The target is a PadR family transcriptional regulator from Hungatella.

Target sequence: MKYNKELLKGTTPMLVLTLLSTKDMYGYEIIKKMEEISNYSLSVKQGSLYPILHNLEEDGCLVAYWEETNSDRKKKFYHITDLGLKKLDYLINEWNHYSESIYSVINRKKIYD

Starting binder sequence: MSISDLTNEDDIIAIEERVIAKLEREYPDDPLAKALIDFLKSAIADEMSEEEFFEIGDSPAFDELFTLFYAIADELLQ

Computed backbone of the complex, before any changes:
């Protein structure tokens, strides 16, 4: 199922931080795990992933390091910091509040019929 | 405003398109600019396989391209 892009706008940093809160990953792992968990209903545009990771690193939410994988090539792994965990909590709470507000309006008819 | 202030994907893609245009106009013969242009065009147009895209983007070689990208993008957003 493909969602309207306007409904998903701005959610990518929250989703990336959520995945990195489970373990350190490099860019490809982040994308594949996001697709798996969402049953392939969510994805990140190729052109936006690395700018978003960079922005989170600049904000102090991620730290990066180089590590060789099975292919003997170095990959840039990201680790979520304590500041990143705090930002994640903030983003999730903001999303929950937003969702509650939307549902309050949608369900108002049922209450006041 | 800097690129680090952009959090949504459509705004990021839009600045990438502007970076391409600026590089083509101002640095037509620079090998690093050409490499960055080719990478960005392929990513935006979905012309690179996912495996090829991430092999480049997760590698040390990408850091040089990304440094150039950010320098140009921040200039455009001033």
């Amino acid at each position: 199922m493909k969602y309207n892009k306007e409904l998903l706008k701005g959610t990518t940093p929250m989703l990336v931080l959520t995945l990195l809160s489970t373990k350190d990953m490099y860019g490809y792992e982040i994308i594949k795990k996001m697709e798996e968990i969402s049953n392939y209903s969510l994805s990140v545009k190729q052109g936006s992933l690395y700018p978003i990771l960079h922005n989170l690193e600049e904000d102090g939410c991620l730290v990066a390091y180089w590590e060789e994988t099975n292919s003997d090539r170095k990959k840039k792994f990201y680790h979520i910091t304590d500041l990143g965990l705090k930002k994640l909590d903030y983003l999730i709470n903001e999303w929950n509040h937003y969702s509650e507000s939307i549902y309050s309006v949608i369900n108002r008819k049922k209450i006041y019929d | 405003m800097s690129i680090s202030d952009l959090t949504n994907e459509d705004d990021i893609i839009a600045i990438e398109e502007r970076v391409i245009a600026k590089l083509e106009r101002e640095y037509p013969d620079d090998p690093l600019a050409k490499a960055l242009i080719d990478f960005l065009k392929s990513a935006i147009a979905d012309e690179m396989s996912e495996e090829e895209f991430f092999e480049i983007g997760d590698s040390p070689a990408f850091d040089e391209l990304f440094t150039l990208f950010y320098a140009i993008a921040d200039e455009l957003l001033q």

All structures and binding changes described here were predicted by computation, not observed experimentally.

## Variant 1: E9Q, E50A

Computed for the binder replacements E9Q and E50A: roughly unaltered binding relative to the baseline, the best design so far. E9, in helix 1, had rested against target V44, K45 and S48, while E50, in helix 3, had paired with target K32. Neither new residue held a steady contact, but the binder sat differently, making their roles hard to judge. Neither was kept.

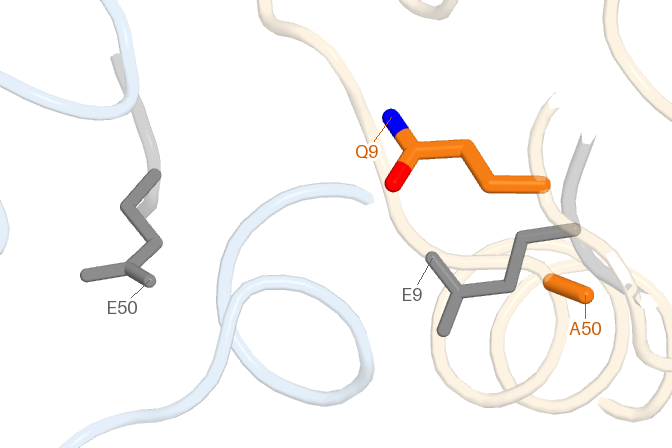
E9Q and E50A, with the old binder overlaid on the new pose, old side chains gray and new ones orange; target residues, blue elsewhere, are too distant to appear. Each close-up shows one of several predicted models, with close polar atoms joined by dashes; some don't hold up in repeat predictions, and the text doesn't count them.

## Variant 2: E9Q, D46N

Predicted binding after E9Q and D46N improved. Q9 added hydrogen bonds to target S48 and the S43 backbone, and loop residue 46 went from grazing target Q46 to bonding with its backbone. Unlike carboxylates, amides can donate hydrogen bonds, which may explain the gain. Both entered the baseline.

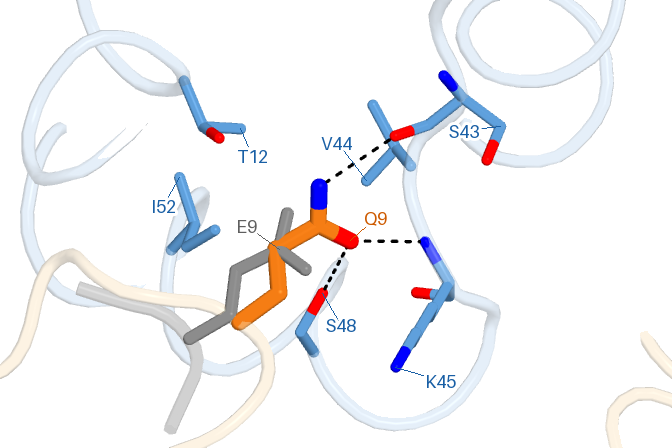
E9Q beside target S43, V44, K45 and S48.

## Variant 3: G57F, D58N

G57F and D58N seemed to leave predicted affinity higher. In helix 3, F57 laid a ring against target Y50, where glycine had offered a backbone hydrogen bond. N58 gave up aspartate's bond to that tyrosine and reached target W66 and the K74 backbone. Added aromatic packing plausibly helped, and both were carried forward.

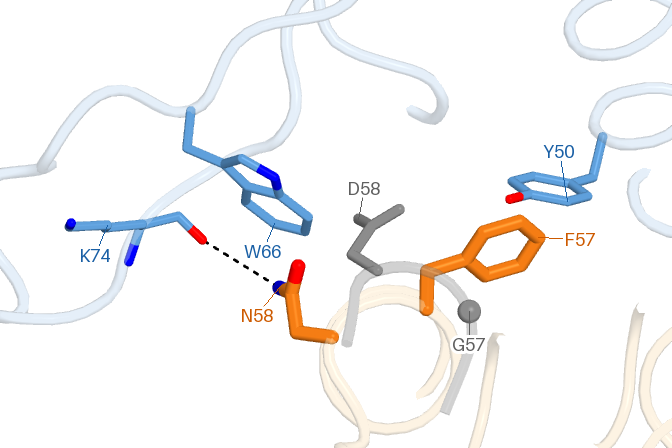
G57F and D58N near target Y50, W66 and K74, with the old binder overlaid on the new pose.

## Variant 4: F53Y, F66M

Introduced into the baseline, F53Y and F66M roughly preserved modelled binding. In helix 3, Y53 kept target G27 and Y28 but lost I31, Q46 and L49. In helix 4, M66 kept target Y50 but lost H54. The reduced packing carried no evident cost, and the baseline stood.

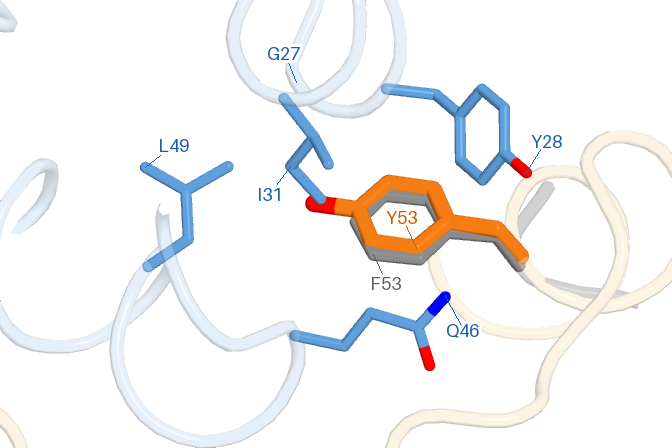
F53Y near target G27, Y28, I31, Q46 and L49.

## Variant 5: E47D, E50H

E47D and E50H made predicted binding much weaker. The backbone of loop residue E47 had bonded to target Q46, and E50 had bonded to target Y26 and leaned on Y28. No reliable bound arrangement emerged, so the cause remained unclear. Both were dropped.

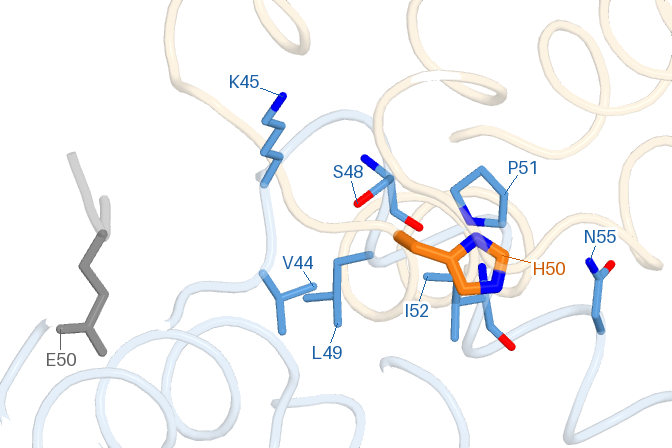
E50H, with the variant overlaid on the earlier pose, near target K45, S48, P51 and N55.

## Variant 6: E50A, F54L

Computed for E50A and F54L: much weaker binding. Alanine could not supply E50's hydrogen bond to target Y26, and leucine replaced a helix 3 ring lying against target K75. The model could not place this binder with confidence, and since E50A had been tolerated in variant 1, it could not simply be blamed. The pair was discarded.

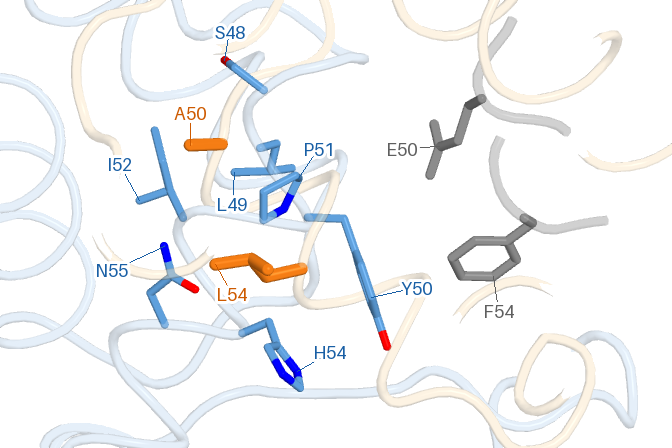
E50A and F54L, with the variant overlaid on the earlier pose, near target Y50, P51 and H54.

## Variant 7: F54D, F66M

After F54D and F66M, modelled binding improved. D54 turned the packing against target K75 into a salt bridge, binder E50 paired with target K32, and M66 again kept Y50 while losing H54. An acid facing lysine seemed the likelier benefit, although it was never tested alone. Both joined the baseline.

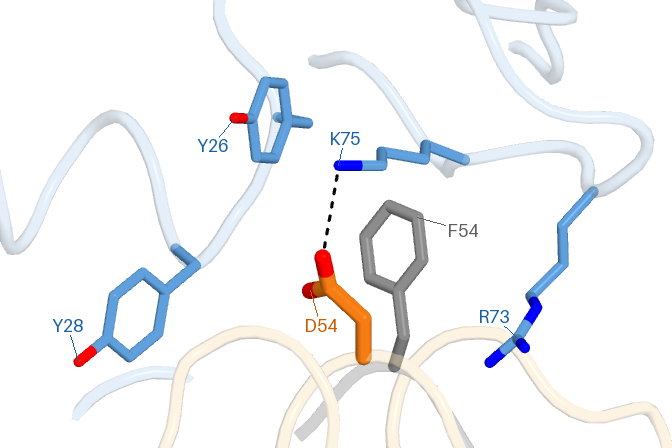
F54D beside target Y26, Y28, R73 and K75.

## Variant 8: D10E, E50R

D10E and E50R appeared to lower predicted affinity. In helix 1, E10 retained aspartate's salt bridge to target K45. R50, however, lost glutamate's links to target Y26, K32 and K75 and put positive charge near K75, suggesting repulsion. Neither was retained.

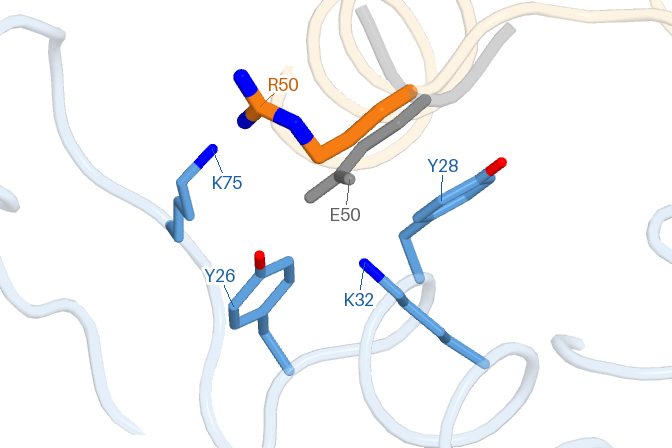
E50R among target Y26, Y28, K32 and K75.

## Variant 9: E55D, Y70T

Built into the baseline, E55D and Y70T loosened predicted binding. In helix 3, D55 formed a salt bridge with target R73, which E55 had only brushed. In helix 4, the small T70 lost tyrosine's packing against target Y50 and H54, probably outweighing that gain. The baseline stayed.

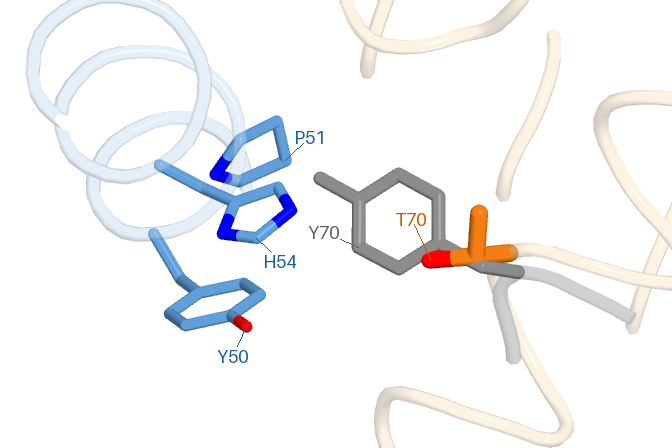
Y70T near target Y50, P51 and H54.

## Variant 10: Q9D, E50M

Q9D and E50M made computed binding far weaker. The shorter D9 still bonded to target K45 and S48 but lost T12, S43 and V44. M50 stayed against target Y28 without glutamate's hydrogen bond or salt bridges. Either loss could have mattered, and both replacements were dropped.

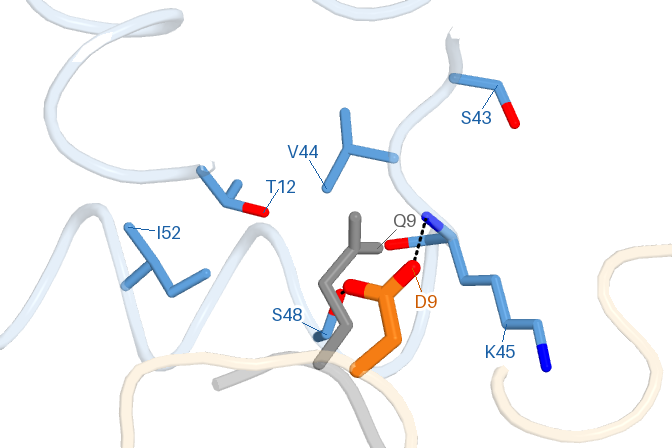
Q9D near target T12, S43, V44, K45 and S48.

## Variant 11: N46I, N58D

Computed for N46I and N58D: far weaker binding. D58 kept asparagine's contacts with target W66, K75 and K76. Isoleucine's side chain could not reproduce N46's bond to the target Q46 backbone, and binder E47 also lost its hold on Q46. That pointed to the loop as the likelier problem. Neither was kept.

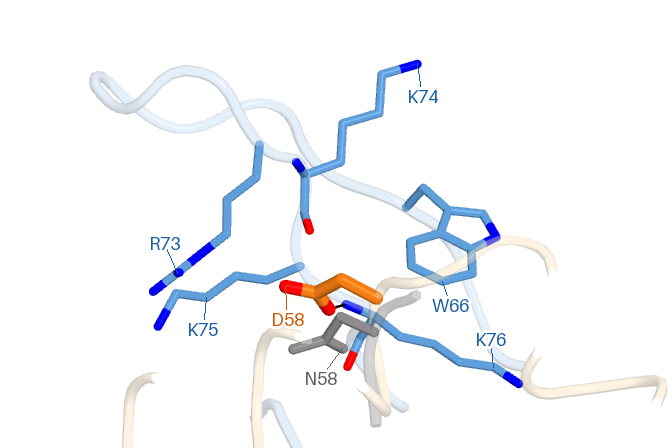
N58D beside target W66, K75 and K76.

## Variant 12: I12L, I13S

Predicted binding deteriorated after I12L and I13S, both in helix 1. L12 still packed against target S48, P51 and I52, but S13 lost isoleucine's contact with G47, and binder A43 lost its backbone bond to that glycine. Glycine leaves room for a neighbour's bulk, which serine probably lacked. The baseline was unchanged.

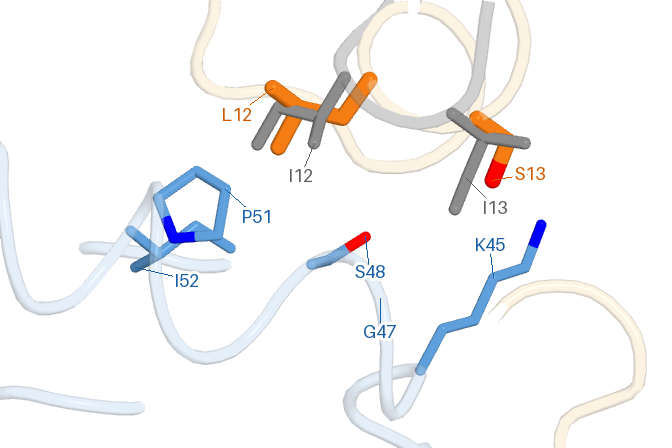
I12L and I13S near target G47, S48, P51 and I52.

## Variant 13: E16R, D54V

E16R and D54V seemed to leave modelled affinity far lower. E16, in helix 1, had rested on target G47, and D54 had paired with target K75. Removing acids opposite a lysine-rich surface may have hurt, but without a dependable bound structure this remained conjecture. Both were set aside.

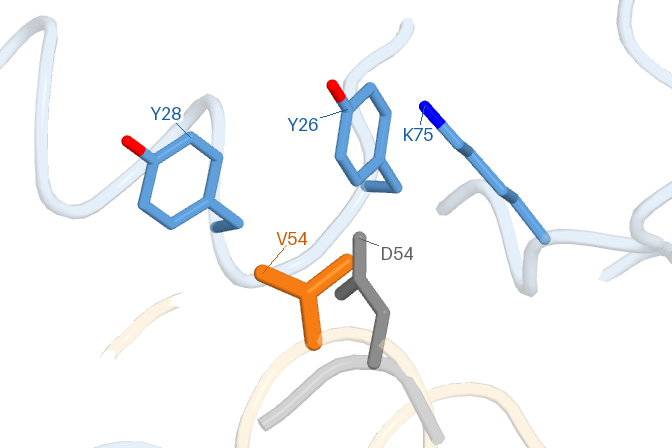
D54V near target Y26, Y28 and K75.

## Variant 14: E64K, Y70K

Placed in the baseline, E64K and Y70K loosened computed binding. Position 64, in helix 4, had no stable contact before or after. K70 only skimmed target H54 and E58, where tyrosine had packed on Y50 and H54. As in variant 9, losing the ring probably mattered, though added positive charge might have too. Neither was adopted.

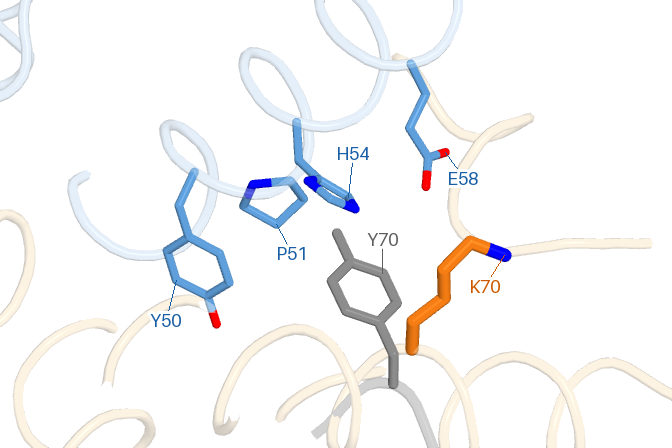
Y70K near target Y50, H54 and E58.

## Variant 15: E50D, F53Y

E50D and F53Y made predicted binding much weaker. D50 kept target Y26, Y28 and K75 but lost K32, perhaps through shorter reach. Y53 lost target L49 while touching G27 and bonding to the Q46 backbone, and binder N58 and Y70 shed some packing. These shifts only partly explained so large a drop, and the baseline stood.

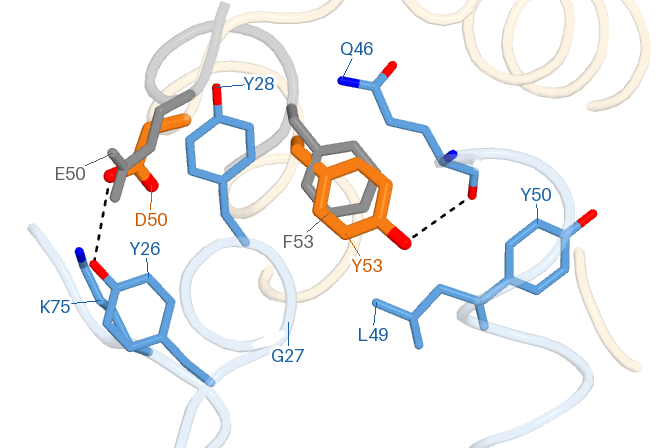
E50D and F53Y near target Y26, Y28, Q46, L49 and K75.

## Variant 16: I3M, N8D

Computed for I3M and N8D, both in the N-terminal loop: tighter binding. I3 had scarcely met target N55, whereas M3 bonded to it through the backbone and packed on P51. D8 kept asparagine's packing on target K9, adding a salt bridge to it and a bond to the G10 backbone. Binder D11 also paired with K9. Packing and charge complementarity may both have helped, and both replacements entered the baseline.

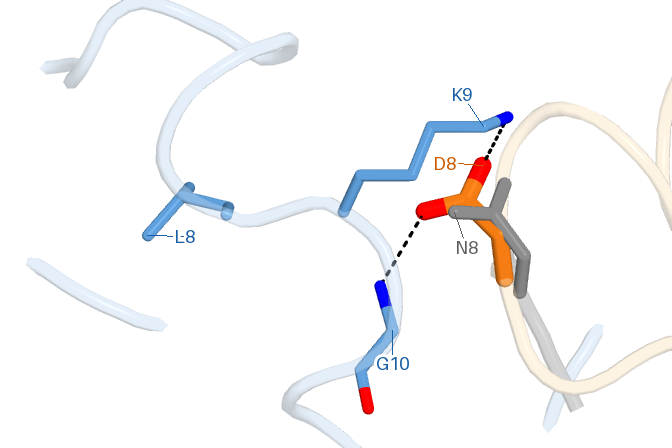
N8D beside target L8, K9 and G10.

## Variant 17: E17K, S42A

Predicted binding after E17K and S42A remained comparable. Position 17, in helix 1, made no lasting contact with either charge, and position 42, in helix 2, only grazed target Q46 before and after. Both were apparently peripheral, and neither change was kept.

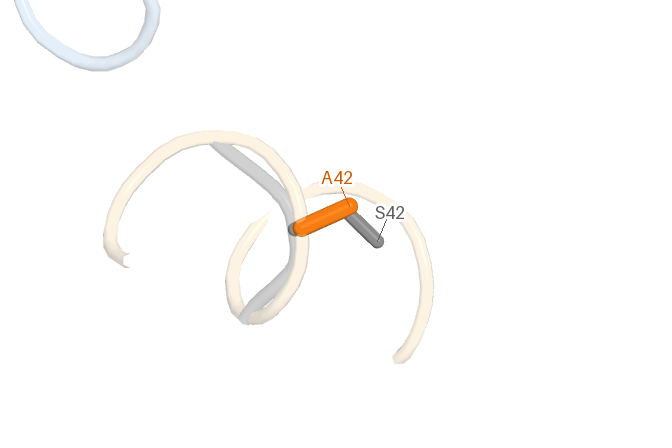
S42A, with no target residue near enough to draw.

## Variant 18: M48L, E50P

M48L and E50P appeared to leave computed affinity lower. Loop residue L48 kept the backbone bond to target Q46 but lost methionine's packing there. P50 retained only target Y28, giving up Y26, K32 and K75, and proline may also have disturbed helix 3. Both were dropped.

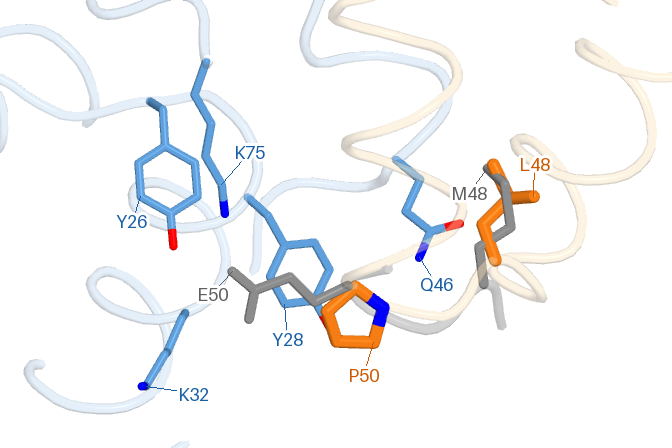
M48L and E50P near target Y26, Y28, K32, Q46 and K75.

## The resulting design

Variant 16 was the best overall, with predicted binding far stronger than at the start. It carried I3M, N8D, E9Q, D46N, F54D, G57F, D58N and F66M.

Final binder sequence: MSMSDLTDQDDIIAIEERVIAKLEREYPDDPLAKALIDFLKSAIANEMSEEEFDEIFNSPAFDELMTLFYAIADELLQ

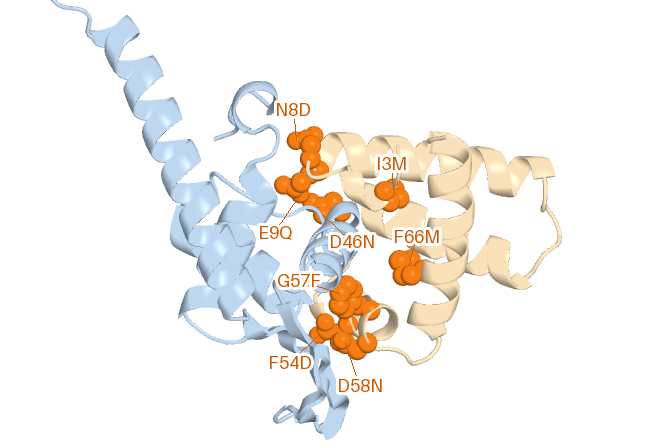
The final complex, target pale blue and binder pale orange, with side chains changed from the start as orange spheres.

## What the predictions favored

Because replacements came in pairs, individual preferences remained inferences. The predictions favored binder acids facing target lysines: D8 and D11 at K9, D10 at K45, E50 at K32 and K75, and D54 at K75. They favored amides at binder positions 9, 46 and 58, bonding to the target backbone around S43 and K45, at Q46 and at K76, respectively.

Nonpolar packing completed the interface. Binder M3, I12 and I13 covered target P51, I52 and G47, binder F53 met target Y28 and L49, and binder F57, F62, M66 and Y70 gathered around target Y50.

The results argued against shortening Q9, putting a nonpolar residue at 46, shrinking I13, removing the ring at 70, or using leucine or valine at 54. Replacing E50 looked especially risky: every such variant was predicted to bind more weakly, except the first, which adopted a different pose.